Mutational analysis of a nanobody against 6-carboxy-5,6,7,8-tetrahydropterin synthase

The target was 6-carboxy-5,6,7,8-tetrahydropterin synthase from Planctomycetota: MVRPTIPRAPETLSMSGASGVCVICIEGAQAIGMAGKSAYTRQVMYLNQIERSFSAAHALEIGGVREAIHGHNWSVSVIIAGPSLDTDGLLVDFHALERTLDAIIGRFHNQNLNTTAPFDRINPSAELVAQYIAVQIVPSLPNGVRVQSVSIGEAPGCTATYINPFEGAER

The starting nanobody, numbered sequentially along its chain, was: QVQLQESGGGLVQPGGSLRLSCAASGFILGTIDMRWYRQAPGEEREFVAFIGAFSDSTNYADSVKGRFTISRDNGKNTLYLQMNSLKPEDTAVYFCVAVDINLVRSWGQGTQVTVSS

This is the structural model for those sequences.
Amino acid sequence: MVRPTIPRAPETLSMSGASGVCVICIEGAQAIGMAGKSAYTRQVMYLNQIERSFSAAHALEIGGVREAIHGHNWSVSVIIAGPSLDTDGLLVDFHALERTLDAIIGRFHNQNLNTTAPFDRINPSAELVAQYIAVQIVPSLPNGVRVQSVSIGEAPGCTATYINPFEGAER
Amino acid sequence: QVQLQESGGGLVQPGGSLRLSCAASGFILGTIDMRWYRQAPGEEREFVAFIGAFSDSTNYADSVKGRFTISRDNGKNTLYLQMNSLKPEDTAVYFCVAVDINLVRSWGQGTQVTVSS
């Protein structure tokens, strides 16, 4: 099993949240969303990444014109982040995370996305598929653990990534 | 960038109906959890209805269950609250609310509903 390298604390900083960056400041004080009075905290951040794939067809509507249906082998990469480990030293159980992702993408495997909810009513772009997966993973995560990003590849070298917006320390 | 604008409020008699609309801009409505809240004078804001991101899953406060229906039209990027069998107790300012993946809330300005006997 591969564990992620321990990242620097998420940027927070000049007033910004979450990052321990010394470097910083970002706008807002922390990634955790807590109002921080300090521009810097000494907090590590752990990342876990899993990857899966599925096969599905889709057709996009672009400028009011619908393209022909075509298929891809879609790659999915999910990055989970959090500052704390459980009593076994884990951010999240990889097997549980993999089962969750498999349940989400299993509905799409060997399907036409344009006839599979929610993409029967929402254009099935790689960007929106990435966002959908991020939204669907959130309920399964322990407190303090967040989706950092989901990346979807439709072809070699072509990926779309949904990046979870950081929470800043906002007044 | 995210903006929500409610409309459709007004004065209605008990037993009547209204349909509230919430026009969304700056995001695709069906990709975000959406809620209706209401606030009567002197009261705290009260949850009314929920519709989930990428989902047809809905939930309602007990006080409105069976009378109110939340829905959306992704083509118009608009959220709706159909309110039937209105009661004086439903008098409030109604707000639509978008809640993102980080639980940050974006509120509309509200629309007044008055149910007067």

All structures and effects described here were computed rather than measured, and real binding may differ.

(1) The first variant combined Thr31Asn in CDR1 with Ala53Ser in CDR2. Thr31 had grazed target Leu128, Gln131 and Val135, and Ala53 had brushed the same valine. Predicted affinity was much lower than for the starting design, which remained the reference. The variant could not be placed reliably on the target. Added polarity beside a hydrophobic patch may have been unfavorable, but the two mutations were not separated.

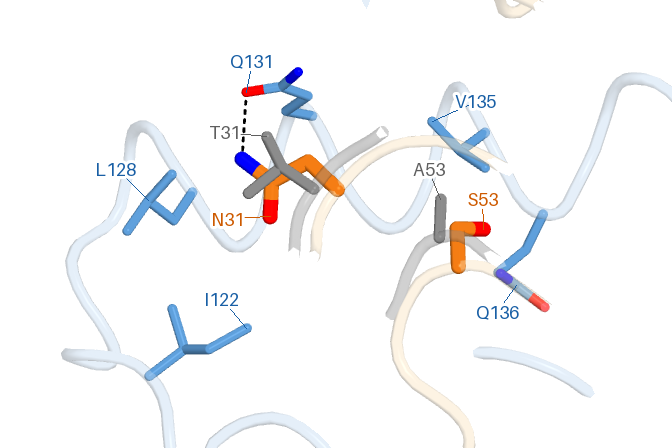
Thr31Asn and Ala53Ser, with old side chains in gray, new ones in orange, and target residues including Leu128, Gln131 and Val135 in blue. Dashes in these pictures mark polar contacts in a single prediction; the text follows the consensus of the predictions, so the two can differ.

(2) Phe54Ile replaced a CDR2 ring that lay against target Pro118, Phe119, Ile122, Gln131, Tyr132 and Val135. The variant was predicted to bind far more weakly and was discarded. No dependable binding geometry emerged. Isoleucine is hydrophobic but smaller and branched, and probably could not cover this largely helical surface as a flat ring did.

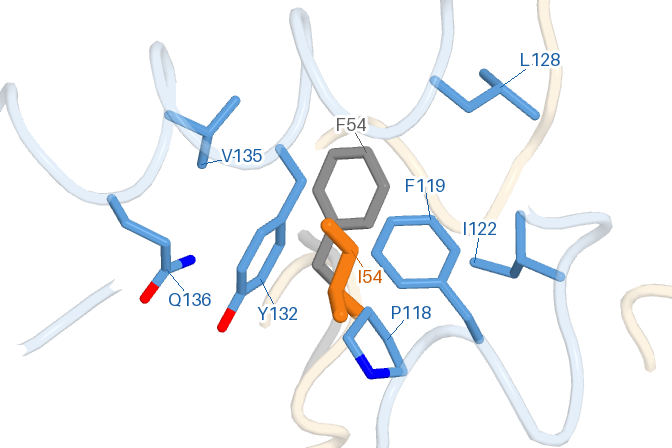
Phe54Ile, overlaid on the reference pose, with target Pro118, Tyr132 and Val135.

(3) Phe54Met changed the same ring and was paired with Asn102Met in CDR3, where the asparagine had hydrogen-bonded to target Asn164 and the backbone of Pro165. Computed binding went down sharply, and neither mutation was kept. The arrangement of the complex was uncertain. Either the lost aromatic packing or the lost amide could have been responsible.

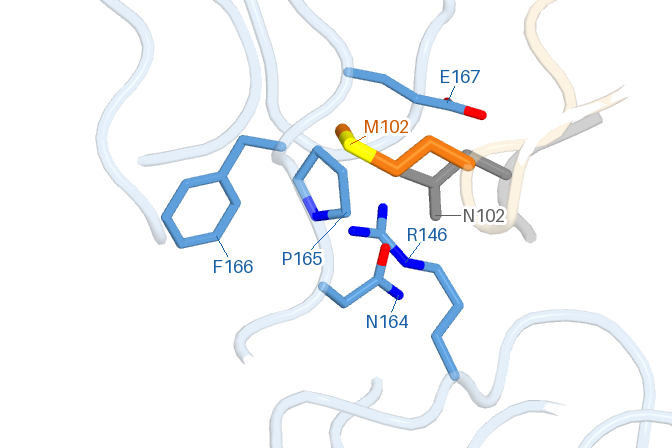
Asn102Met, overlaid on the reference pose, with target Asn164 and Pro165.

(4) Phe54Leu and Asn102Leu put leucine in place of both the ring beside target Tyr132 and the amide bonded to target Asn164. The pair was predicted to weaken binding greatly, so the reference stood. New contacts could not be assigned, but leucine offers neither an aromatic face nor side-chain hydrogen bonds, and both sites may have suffered.

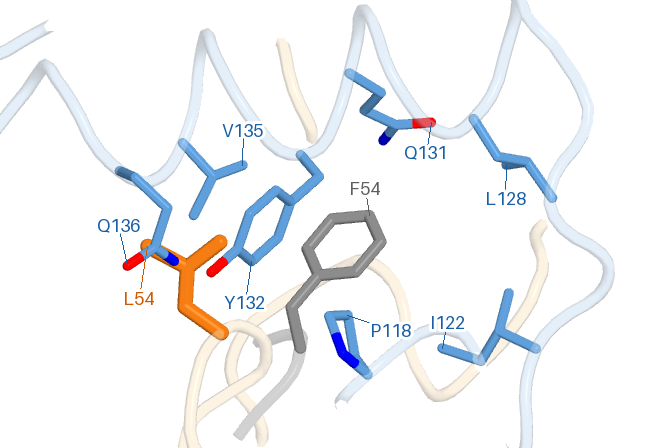
Phe54Leu from the double mutant, overlaid on the reference pose, with target Pro118, Gln131 and Tyr132.

(5) Phe54Leu was next made alone, altering the contact with the target patch around Pro118 and Tyr132. Predicted affinity was again far lower, and the mutation was dropped. The model found no convincing orientation even with binder Asn102 intact, suggesting that hydrophobicity alone was insufficient at position 54.

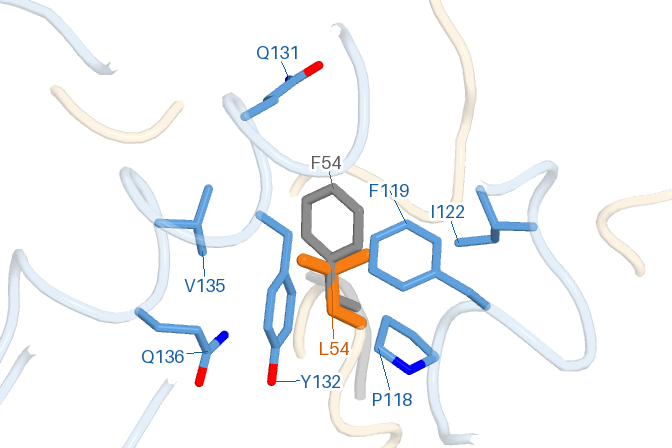
Phe54Leu, overlaid on the reference pose, with target Phe119, Tyr132 and Val135.

(6) Asn102Ile removed the amide that bonded to target Asn164 and Pro165, leaving the CDR2 ring in place. This variant was predicted to bind more weakly and was not retained. Its placement was also unreliable, although the penalty was smaller than for the mutations at binder position 54. A nonpolar side chain presumably left the target's polar groups without a partner.

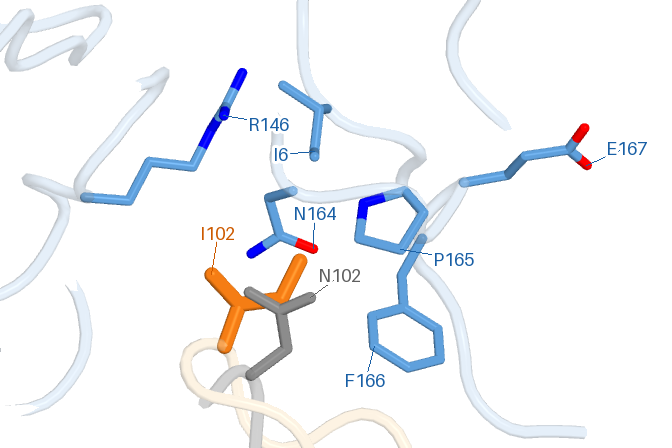
Asn102Ile with target Arg146, Asn164 and Pro165.

(7) Phe54Met, now alone, substituted a flexible thioether for the ring resting on target Pro118, Tyr132 and Val135. Computed binding fell steeply, leaving the reference unchanged. The complex was poorly defined. Methionine can adapt to many hydrophobic pockets, so the result suggested that this site favored the breadth and rigidity of a ring.

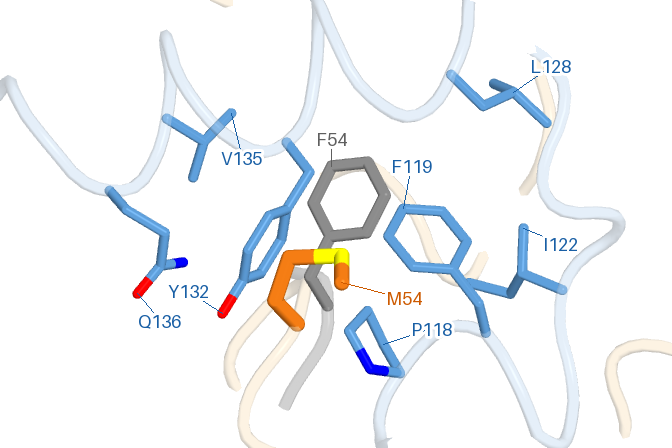
Phe54Met, overlaid on the reference pose, with target Pro118, Ile122 and Tyr132.

(8) Gly30Phe added a ring in CDR1, where glycine had only skimmed target Ile122, while Phe54Thr removed the ring beside target Tyr132. Predicted affinity was much lower, and the variant was set aside. There was no trustworthy structure to inspect. Given the earlier results at position 54, the small, polar threonine was the likelier cause, although it was not tested alone.

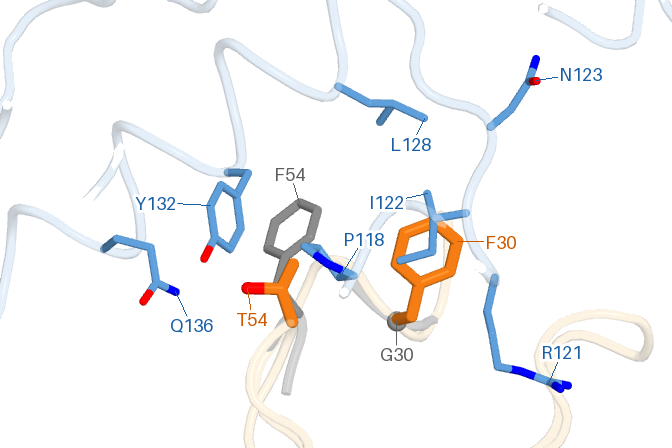
Phe54Thr and Gly30Phe, overlaid on the reference pose, with target Pro118, Ile122 and Tyr132.

(9) Val99Ile and Val104Arg changed two CDR3 residues that had no consistent contact with the target. The variant was predicted to bind more tightly and became the reference. Binder Ile99 still had no steady partner, whereas Arg104 formed a salt bridge with target Glu167. The reach and positive charge of arginine offered a plausible explanation, but an effect of Ile99 on loop shape could not be excluded.

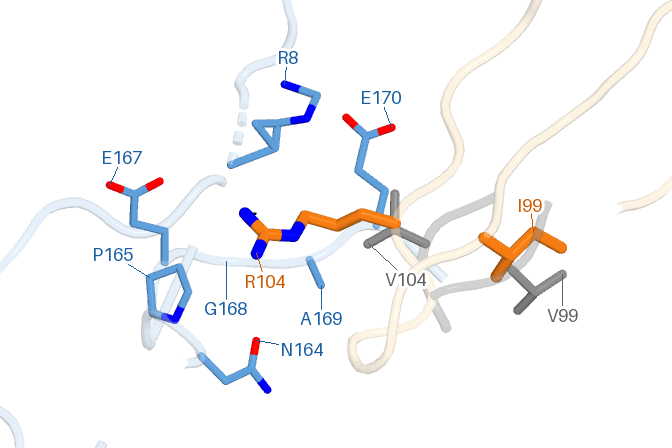
Val104Arg and Val99Ile with target Pro165, Glu167 and Glu170.

(10) On this background, Gly30Val was combined with Phe54Ile. The glycine had lightly touched target Ile122, and the phenylalanine had contacted target Pro118, Ile122, Gln131, Tyr132 and Val135. Together the mutations were predicted to weaken binding severely, and both were dropped. No clear binding mode was found, and any packing added by valine apparently could not offset the missing ring.

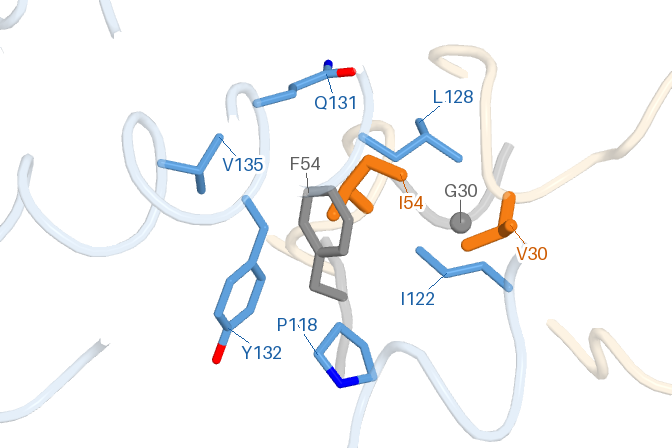
Phe54Ile and Gly30Val with target Pro118, Ile122 and Tyr132.

(11) Phe54Ile alone altered the same ring contacts while leaving binder Gly30 in place. Computed binding went far down, and the reference was kept. The nanobody again lacked a well-defined position. This mutation was thus sufficient for a large loss, which the CDR3 changes seemed unable to compensate for.

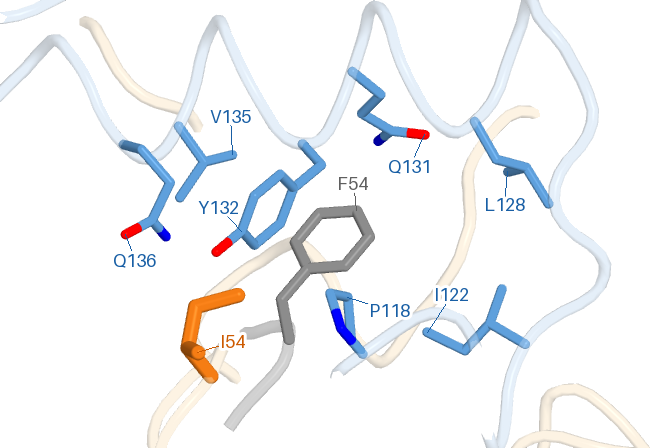
Phe54Ile with target Gln131, Tyr132 and Val135.

(12) Gly30Phe was made alone, enlarging the residue that had skimmed target Ile122. Predicted affinity was higher, and the mutation was carried forward. The new ring lay against target Pro118, Arg121 and Ile122, while the nanobody shifted and its Phe54 gave up contact with target Ile122. The added packing probably outweighed that loss. In variant 8, any such benefit had presumably been masked by Phe54Thr.

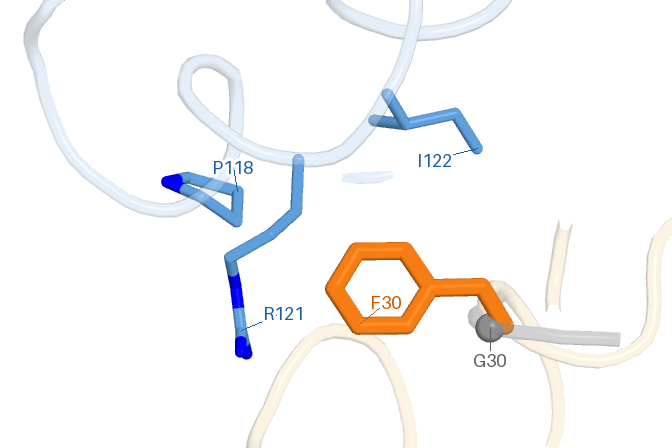
Gly30Phe with target Pro118, Arg121 and Ile122.

(13) Asp56Ser in CDR2 accompanied Ile101Thr in CDR3. In the reference, the aspartate formed a salt bridge with target Arg121, and the isoleucine rested on target Ala134 and Val138. The variant was predicted to bind much more weakly and was rejected. In a shifted pose, Ser56 hydrogen-bonded to target Arg121, Thr101 met target Ala134, Val135 and Val138, and binder Asn102 gained packing against target Asn164. Contacts therefore persisted, but their chemistry was probably poorer: a charge pair had gone, and a hydroxyl had been placed near nonpolar helical residues. Either change could have dominated.

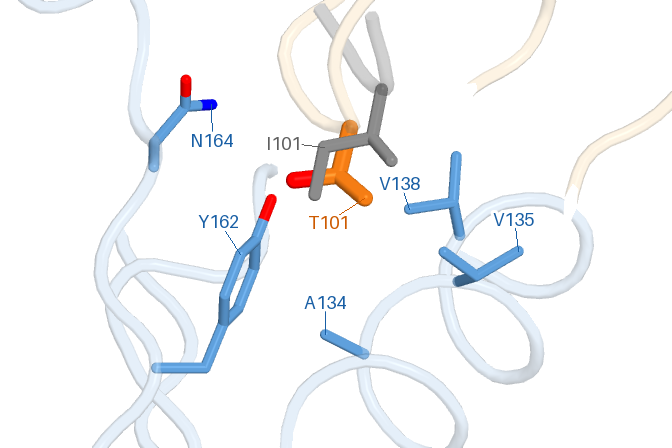
Ile101Thr with target Ala134, Val135 and Val138.

(14) Gly52Lys in CDR2 and Leu103Gly in CDR3 replaced residues without stable target contacts. Computed binding went up, and both entered the reference. Lys52 found no lasting partner, and Gly103 only brushed target Arg171, so the contacts did not explain the gain. An indirect effect of either mutation on loop conformation was possible.

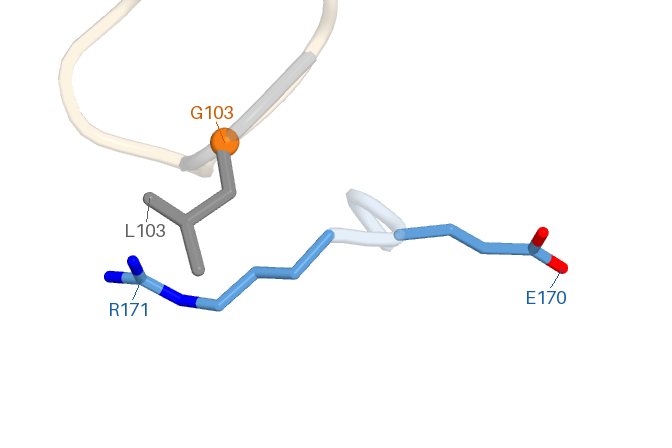
Leu103Gly, with the earlier binder overlaid on the new pose, beside target Glu170 and Arg171.

(15) Phe27Asp changed a CDR1 residue with no regular target partner, while Phe54Trp enlarged the ring lying on target Pro118, Gln131, Tyr132 and Val135. Predicted affinity dropped far below that of the reference, which was retained. The model could not settle on a binding geometry. The indole may have been too bulky for the site, although a charge at position 27 might also have disturbed CDR1.

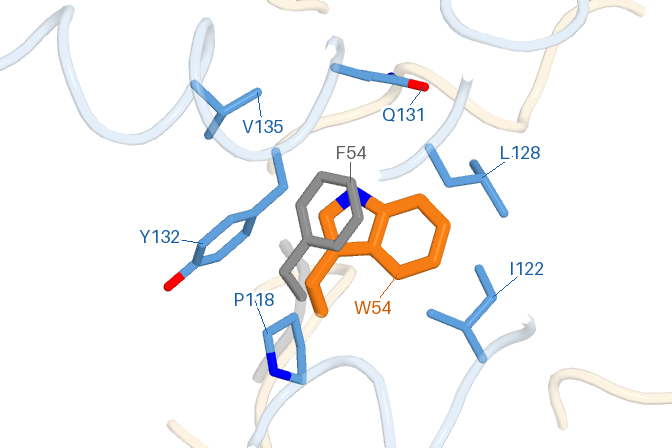
Phe54Trp, overlaid on the reference pose, with target Pro118, Gln131 and Tyr132.

(16) Phe27Lys, at the same noncontacting position, was paired with Asn102Asp. The asparagine had hydrogen-bonded to target Asn164 and lain against target Phe166 and Ala169. Predicted affinity was essentially unchanged, and the reference stayed. Lys27 made no steady contact, while Asp102 kept the hydrogen bond and added a salt bridge with target Arg146. The cost of desolvating the carboxylate, the lost packing or the lysine may have cancelled any benefit.

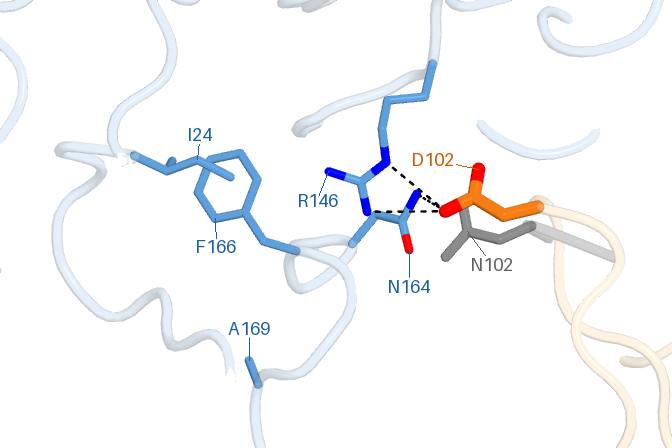
Asn102Asp with target Arg146, Asn164 and Phe166.

(17) Asp100Tyr and Ile101Tyr placed adjacent rings in CDR3. The aspartate had no persistent target contact, whereas the isoleucine sat on target Ala134, Val135 and Val138. The mutations were predicted to weaken binding greatly and were not adopted. The nanobody moved, with its Tyr101 lying against target Val138, Tyr162 and Asn164 and its Tyr100 unengaged. Tyrosine may have fitted the helical patch less well than compact isoleucine, though the neighboring mutation could also have distorted the loop.

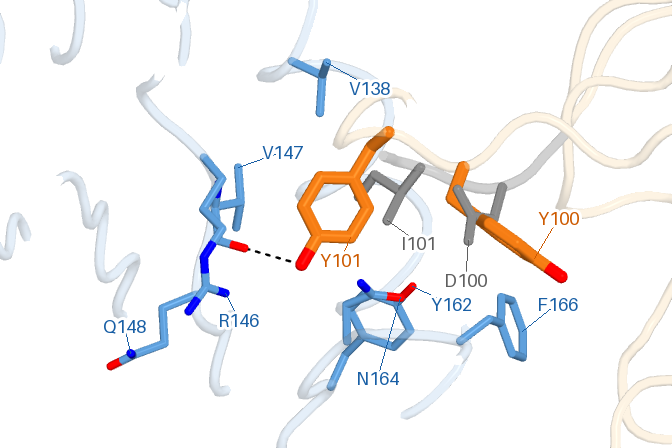
Ile101Tyr and Asp100Tyr with target Val138, Tyr162 and Asn164.

The best design overall was variant 14, which carried Gly30Phe, Gly52Lys, Val99Ile, Leu103Gly and Val104Arg and was predicted to bind far more tightly than the starting nanobody.

Its sequence was: QVQLQESGGGLVQPGGSLRLSCAASGFILFTIDMRWYRQAPGEEREFVAFIKAFSDSTNYADSVKGRFTISRDNGKNTLYLQMNSLKPEDTAVYFCVAIDINGRRSWGQGTQVTVSS

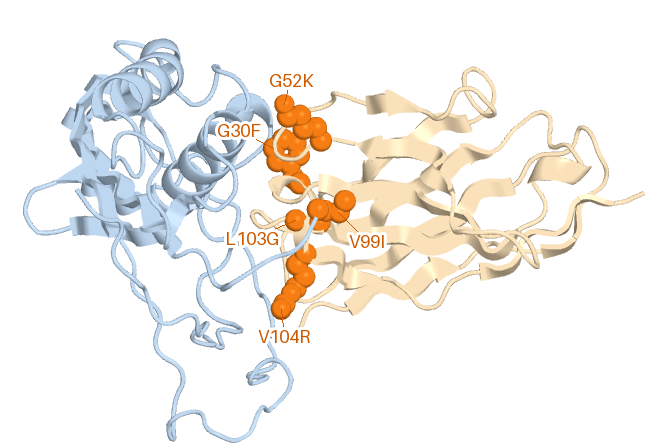
The final complex, with the target in pale blue, the nanobody in pale orange and side chains that differ from the start as orange spheres.

In this confidently modelled complex, the predictions favored hydrophobic packing on a mostly helical target surface, flanked by polar contacts. The clearest preference was for phenylalanine at binder position 54, against target Pro118, Gln131, Tyr132 and Val135. A second phenylalanine at position 30 covered target Pro118, Arg121 and Ile122, and isoleucine at position 101 suited target Ala134, Val135 and Val138. Around these, binder Thr31 hydrogen-bonded to target Gln131, and binder Asp56 paired with target Arg121. Position 102 favored a hydrogen-bonding partner for target Asn164, with asparagine or, apparently, aspartate serving. Binder Lys52, Ile99, Gly103 and Arg104 were supported only as the pairs in which they arrived, and the Arg104 salt bridge was not among the main final contacts.

The predictions argued most directly against isoleucine, leucine or methionine at binder position 54 and isoleucine at 102. On the less certain evidence of paired mutations, they also disfavored threonine or tryptophan at 54, polar or bulky residues at 101, loss of the charge at 56, and added polarity at 31 and 53.